The target was a UPF0033 domain-containing protein from a Rickettsiales bacterium, or possibly one domain of it. Its site combined the exposed face of a helix with neighbouring strands and loops, and the binder was a nanobody of 125 residues.

Target sequence: MKSFNFIGLKCHLPVLKANKILKNDQENKIFEFLCDDATAPTDFQNLAKNLNNISIEIIDKKGFYKILVKKD

Starting nanobody: EVQLVESGGGLVQPGGSLRLSCAASGFPLRLALVAWFRQAPGKEREGVSGILPNQGETYYADSVKGRFTISSDNAKNTVYLQMNSLRPEDTAVYYCARQRYYKPQWDTVSNYDYWGKGTLVTVSS

The predicted pose of the binder on its target:
Amino acid sequence: MKSFNFIGLKCHLPVLKANKILKNDQENKIFEFLCDDATAPTDFQNLAKNLNNISIEIIDKKGFYKILVKKD
Amino acid sequence: EVQLVESGGGLVQPGGSLRLSCAASGFPLRLALVAWFRQAPGKEREGVSGILPNQGETYYADSVKGRFTISSDNAKNTVYLQMNSLRPEDTAVYYCARQRYYKPQWDTVSNYDYWGKGTLVTVSS
């Protein structure tokens, strides 16, 4: 599992950076993204709708989100 | 610990109404895809309705559209299924379920990891 701290990134930046990471990493299957952008849960769910090969767990940590992504 | 507890089942006449409740604990409903499934005797479990509150999305099987309404109360962490114009073919055990890992296919049984024990709905004269 790889973990990325995106706290402080806004304006949909967490999901944009995550998408690039997921496309470029062909070894790891499980990723963690820490995000405090209020749109991040919706953005990552939309990413799952578009990609079809990932699944998303969103954990609210009261001040930020921990978003777990599993690649097929 | 994630738990889902269904209630509100019972015996009702055709054309009648029931409201099912799914009390959730261990996760916030706002960010979760939660769905109702049902299983009639001798049949496979099938999707009935689903809700994803943060997206403002609700889903319905064709057989229940216009008769059933799904909703949530995030403060009570509870999902409701209002079932109107009930028919004998709606007779089943109704299950509340949650995907741990969100996938867009709301009605695929294998995508759901957490299940309630079910509540029986019987529609009969």
């Amino acid at each position: 599992m790889k973990s990325f701290n995106f706290i402080g990134l806004k304006c949909h930046l967490p999901v944009l950076k995550a998408n690039k990471i997921l496309k470029n990493d062909q070894e790891n299957k499980i990723f963690e993204f820490l995000c405090d952008d209020a749109t991040a849960p919706t953005d990552f769910q939309n990413l799952a709708k578009n990609l079809n090969n990932i699944s998303i767990e969103i954990i609210d940590k009261k001040g930020f989100y921990k978003i777990l992504v599993k690649k097929d | 610990e994630v738990q889902l507890v269904e209630s509100g089942g019972g015996l009702v006449q055709p054309g009648g109404s029931l409201r099912l409740s799914c009390a959730a604990s261990g996760f916030p409903l706002r960010l979760a895809l939660v769905a109702w499934f049902r299983q009639a005797p001798g049949k496979e479990r099938e999707g009935v309705s689903g809700i994803l509150p943060n997206q403002g999305e609700t889903y319905y099987a064709d057989s229940v559209k216009g008769r059933f309404t799904i909703s949530s109360d995030n403060a009570k962490n509870t999902v409701y299924l209002q079932m109107n114009s009930l028919r004998p073919e709606d007779t089943a055990v109704y299950y509340c379920a949650r995907q741990r890992y969100y996938k867009p296919q709301w009605d695929t049984v294998s995508n759901y990891d957490y299940w309630g024990k079910g509540t029986l709905v019987t529609v009969s004269s």

Residues are numbered sequentially along each chain, not by an antibody convention. All structures and effects on binding described here were computed, not measured.

At the start, the nanobody's CDR1 lay by target P41 and Y65, CDR2 faced the helix from T42 to K49, and CDR3 ran along the strand from S55 to E57. Each design was built on, and compared with, the best so far, called the reference.

The first mutation was Y102->N in CDR3, where the tyrosine rested against target Q45, A48, K49 and I56 and formed a backbone hydrogen bond with I56. The design ranked far worse, and no reliable binding arrangement was predicted. Asparagine was probably too short to span the space between strand and helix.

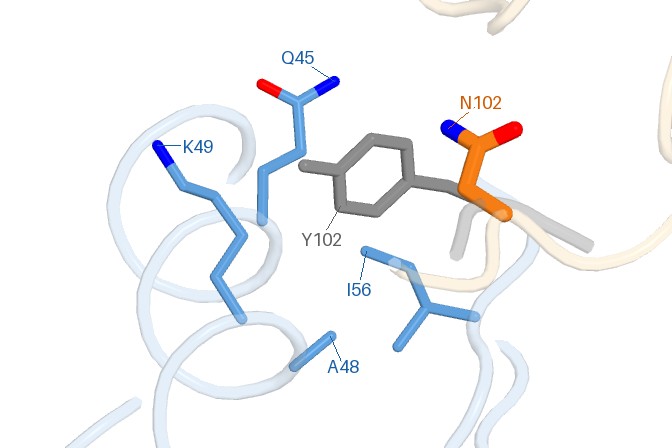
Y102->N beside target Q45, A48, K49 and I56, with the old side chain gray, the new one orange and target residues blue. Throughout, dashed lines are the polar contacts of just the one model drawn; the description keeps to bonds found in a majority of the models.

P28->T replaced a CDR1 proline that had no consistent contact with the target. The modelled interface improved, and this design became the reference. The threonine only grazed target D60, while binder R30 lost its hydrogen bond to target Y65. These contacts do not explain the gain, though removing proline may have let the loop relax.

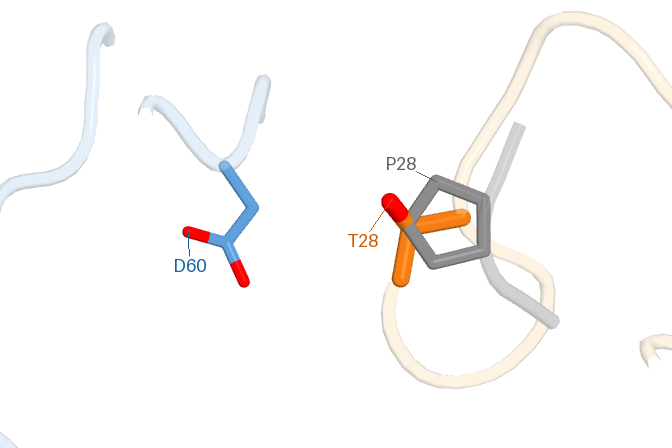
P28->T near target D60.

Y102->Q returned to the tyrosine lying against the target helix at Q45, A48 and K49. The ranking hardly moved, and the reference stayed. Glutamine kept the backbone bond to target I56 and added a hydrogen bond to Q45. Being one carbon longer than asparagine, it suggested that reach mattered here more than an aromatic ring.

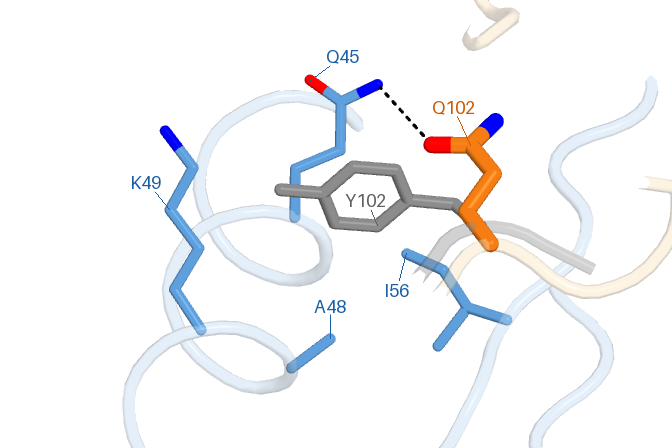
Y102->Q with target Q45, A48, K49 and I56.

The next design combined R30->I, N54->W and Y101->H, one in each CDR. R30 had skimmed target D60 and Y65, N54 had hydrogen-bonded to T42 and Q45, and Y101 had covered S55, I56, E57 and K70. It ranked far worse, with no dependable placement on the target. Tryptophan may have crowded the helix, but no single mutation could be blamed.

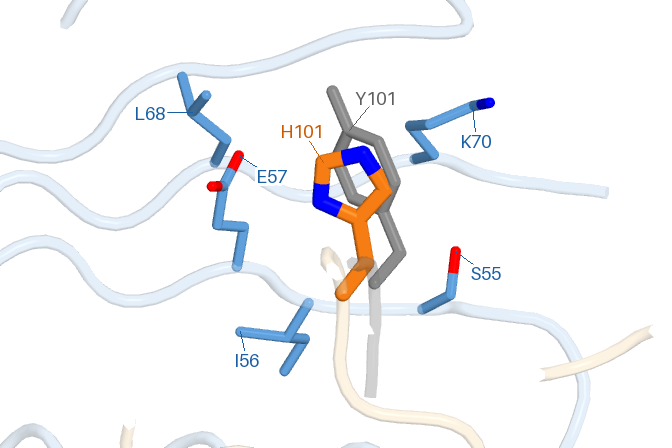
Y101->H, laid onto the reference's pose, with target S55, I56, E57, L68 and K70.

R98->K altered a CDR3 arginine that formed a salt bridge with target E57. The modelled interface deteriorated. Lysine made no lasting contact, and binder N54 and Y102 lost their contacts with target T42 and K49, respectively. The charge was conserved, so the bridge probably depended on arginine's greater reach and broad guanidinium group.

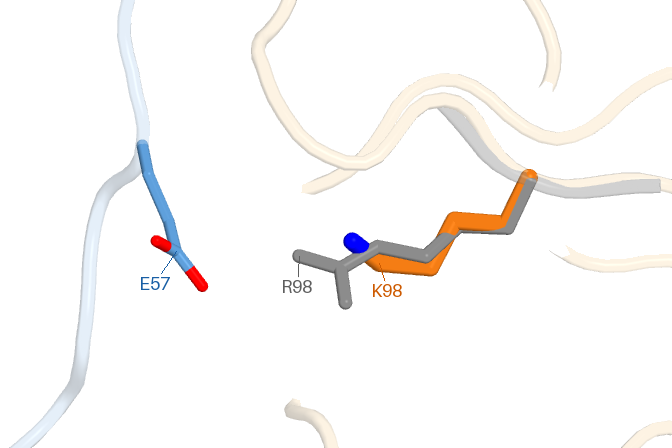
R98->K near target E57.

In CDR2, L52->V changed a leucine that leaned on target Q45. This design ranked far below the reference. Valine scarcely reached Q45, and binder Q55 lost its hydrogen bond to target N46. The shorter side chain probably left a gap against the helix.

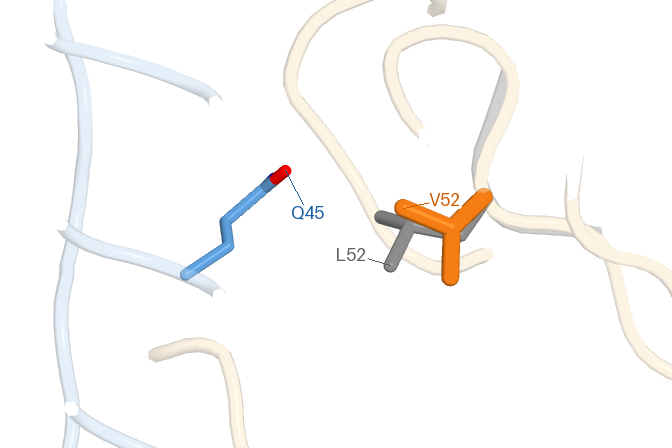
L52->V beside target Q45.

L31->I concerned the CDR1 leucine nestled among target P41, I58 and Y65, whose backbone hydrogen-bonded to Q45. The ranking was essentially unchanged, so leucine stayed. Isoleucine kept all these contacts, and binder R30 regained its bond to target Y65. This hydrophobic patch apparently accepted either branching pattern.

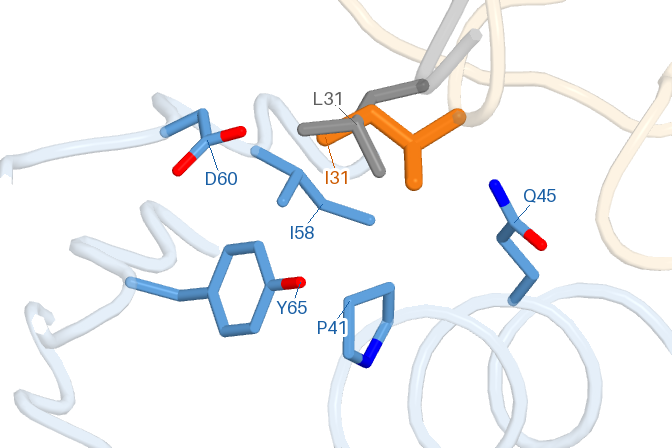
L31->I among target P41, Q45, I58, D60 and Y65.

Y101->R exchanged the CDR3 ring that covered target S55, I56, E57 and K70. The design ranked about level with the reference and was not kept. Arginine still lay along S55, I56 and K70, although its charge came close to that of K70. Its long aliphatic stem may have stood in for the ring.

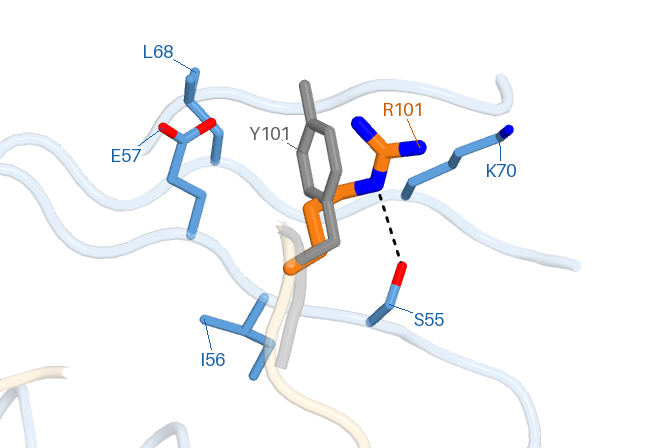
Y101->R with target S55, I56, E57, L68 and K70.

E57->L in CDR2 came together with P104->Y and Q105->L in CDR3. The binder's E57 had formed a salt bridge with target K49, P104 had rested on that lysine, and Q105 had brushed target N52. The modelled interface deteriorated sharply. Y104 kept the K49 contact and hydrogen-bonded to N52, but neither leucine engaged the target, and binder Y101 and Y102 lost touch with K70 and K49, respectively. The missing salt bridge was a plausible cause, though it was not tested alone.

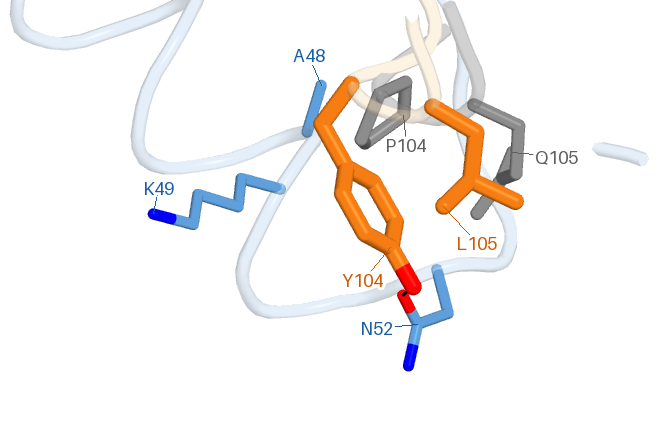
P104->Y and Q105->L near target A48, K49 and N52.

N54->D put an acid in place of the CDR2 amide bonded to target T42 and Q45. It ranked far worse. Aspartate held only T42, and the backbone of binder L31 also lost its bond to Q45. Binder Q55 shifted as well, trading its bond to the T42 backbone for one to K49. A charged group unable to donate hydrogen bonds probably upset this polar network.

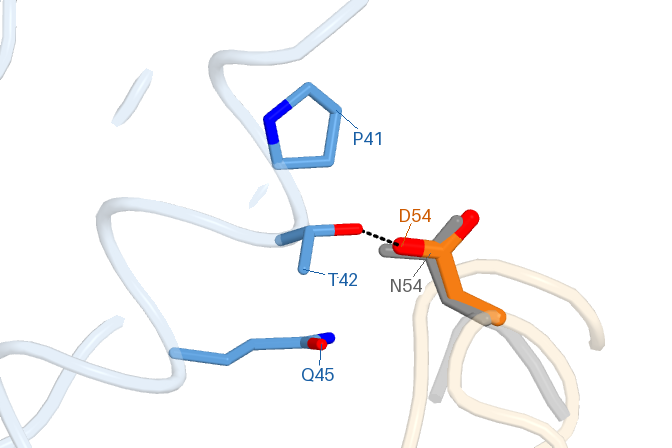
N54->D with target P41, T42 and Q45.

Another design joined R100->D, Y102->F and P104->R in CDR3. R100 had formed a salt bridge with target E57, Y102 had lain against Q45, A48 and K49, and P104 against K49. The ranking fell steeply. D100 placed negative charge beside target E57, F102 and binder L52 no longer pressed on Q45, and R104 gained a hydrogen bond to N52. Repulsion was a likely contributor, but the three effects could not be separated.

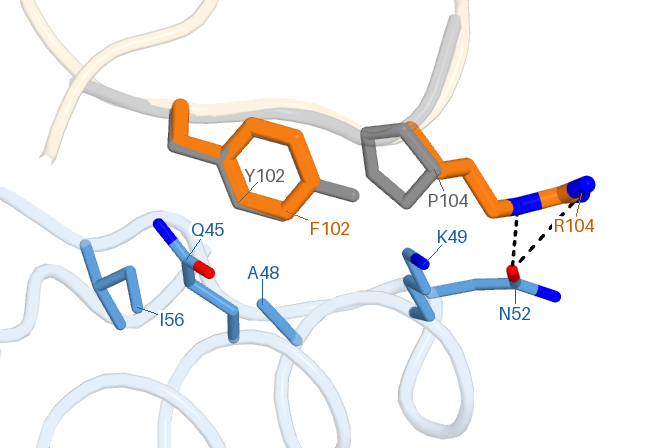
Y102->F and P104->R with target Q45, A48, K49, N52 and I56.

K103->H replaced the CDR3 lysine that lay across target S55. The modelled interface became much worse. Histidine made only glancing contact with S55, and binder Q55 lost its bond to the backbone of target T42. A short, mostly neutral ring seemed a poor substitute for a long, positive chain.

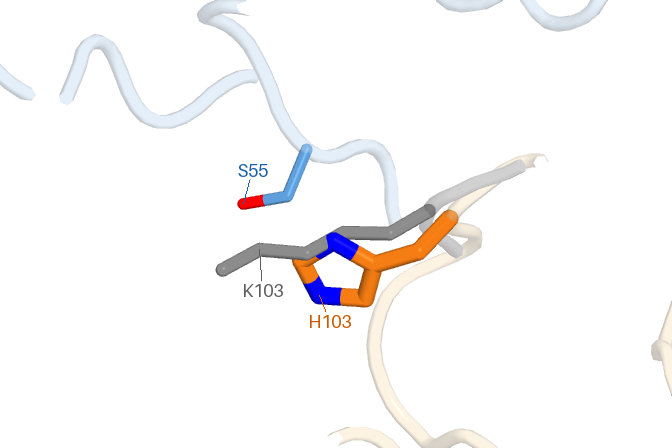
K103->H beside target S55.

L31->F, N54->Y and Q55->K were then made together. L31 had occupied the patch of target P41, I58 and Y65, N54 had bonded to T42 and Q45, and Q55 to T42, Q45 and N46. The design ranked far worse, and its position on the target was uncertain. Two new rings near P41 may have been too bulky, although their individual roles remained unknown.

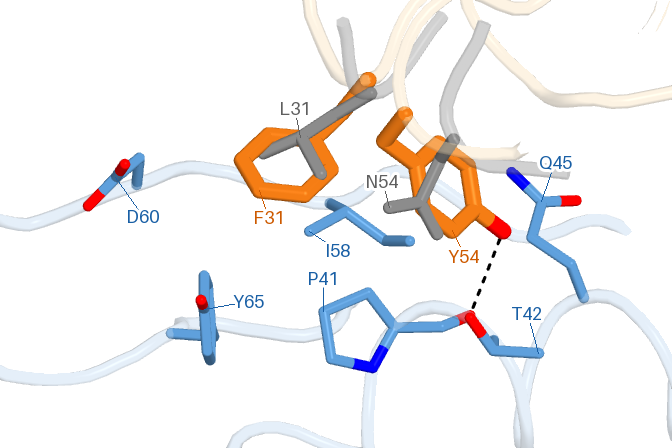
L31->F and N54->Y with target P41, T42, Q45, I58, D60 and Y65.

K103->N again changed the lysine resting on target S55. The modelled interface deteriorated greatly. Like histidine, asparagine hardly reached S55, and the bond from binder Q55 to target T42 disappeared. Both results pointed to a need for length, positive charge or both.

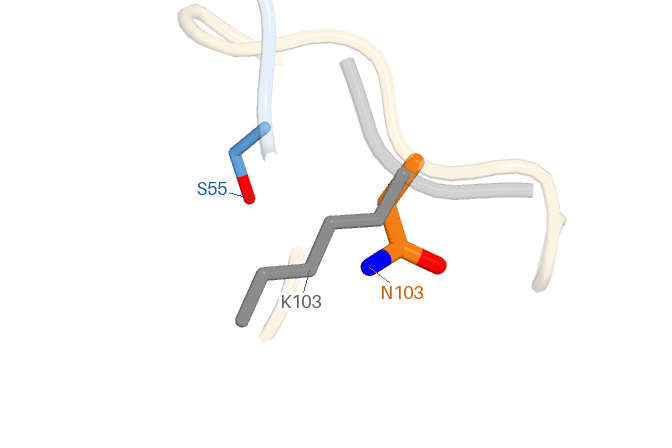
K103->N beside target S55.

Q55->L replaced the CDR2 glutamine that hydrogen-bonded to target Q45, N46 and the backbone of T42. The design ranked better and became the reference, retaining T28. Leucine settled against T42 and Q45, and binder K103 gained a salt bridge with target D72. Exposed hydrogen bonds compete with water, so covering the helix's carbon atoms may have been worth more than the bonds given up.

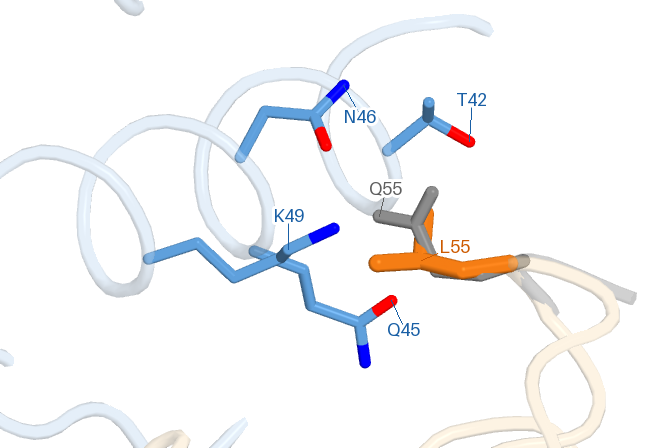
Q55->L with target T42, Q45, N46 and K49.

N54->Q lengthened the neighbouring amide, which bonded to target T42 and Q45. The ranking stayed about the same, and the reference stood. Glutamine kept the T42 bond and lay against P41 and Q45, while binder L31 reached target D60. The added packing perhaps offset the lost hydrogen bond to Q45.

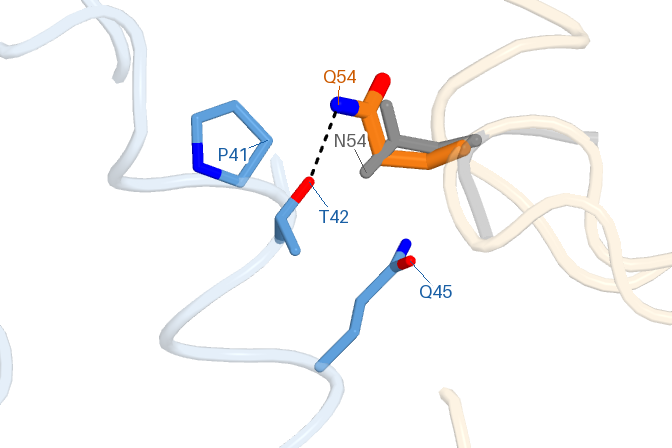
N54->Q with target P41, T42 and Q45.

R100->Y exchanged a CDR3 arginine paired with target E57. This design ranked far worse. Tyrosine only brushed E57, and although binder Y101 gained contact with target L68, Y102 lost K49 and K103 lost its bridge to D72. The arginine's charge pairing probably helped to position the whole loop.

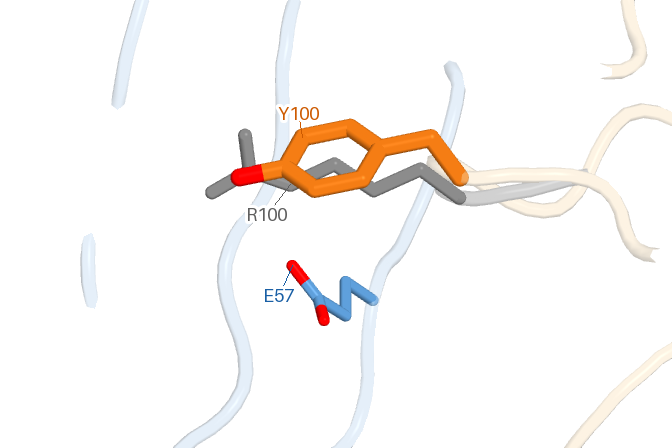
R100->Y near target E57.

N54->Q was next combined with Y101->F and K103->R. N54 had bonded to target T42 and Q45, Y101 had covered S55, I56, E57 and K70, and K103 had touched S55 and paired with D72. The modelled interface improved, and all three were kept. Q54 made the same contacts as before, F101 extended to target L68, and R103 preserved the lysine's contacts. Binder L55 also reached target N46, and Q105 hydrogen-bonded to N52. Since N54->Q alone had been neutral, the gain probably involved the CDR3 mutations, but neither was isolated.

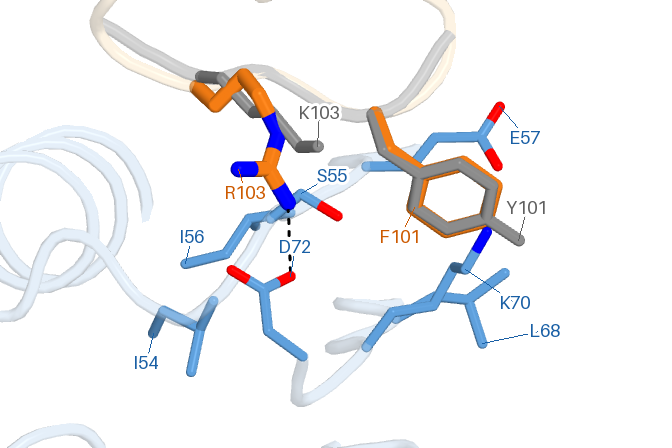
Y101->F and K103->R with target I54, S55, I56, E57, L68, K70 and D72.

This was the best design overall. It carried P28->T, N54->Q, Q55->L, Y101->F and K103->R, had a confidently predicted interface, and ranked far better than the start.

Final nanobody: EVQLVESGGGLVQPGGSLRLSCAASGFTLRLALVAWFRQAPGKEREGVSGILPQLGETYYADSVKGRFTISSDNAKNTVYLQMNSLRPEDTAVYYCARQRFYRPQWDTVSNYDYWGKGTLVTVSS

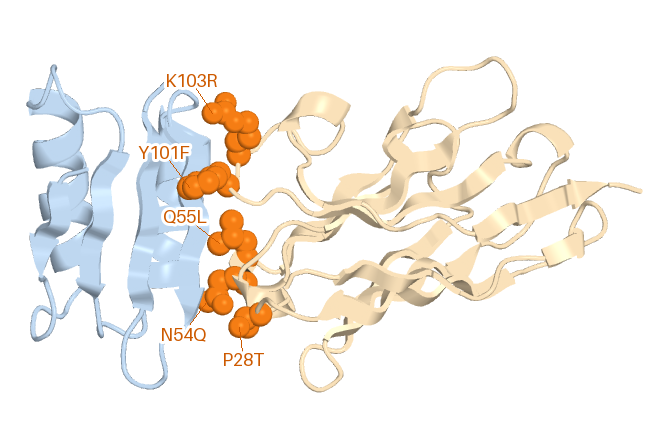
The final complex, with the target pale blue, the binder pale orange and side chains that differ from the start as orange spheres.

The predictions favored a binder that covered the target's helix with aliphatic side chains while meeting the acids along and beyond the adjacent strand with long, positive ones. On the helix side, this meant leucine at binder positions 52 and 55, a neutral amide at 54, and leucine or isoleucine at 31 for the patch of target P41, I58 and Y65. Threonine was preferred to proline at 28.

In CDR3, the predictions favored arginine at 98 and 100 facing target E57, and lysine or arginine at 103 over target S55 and toward D72. Position 102 accepted tyrosine or glutamine, each with a backbone bond to target I56, while 101 accommodated tyrosine, arginine or, in the final combination, phenylalanine. The choices to avoid were shorter side chains at 52, 98 and 103, asparagine at 102, aspartate at 54 and loss of the positive charge at 100. Large rings at 31 or 54 and removal of binder E57, the partner of target K49, also looked unfavorable, though these appeared only alongside other mutations.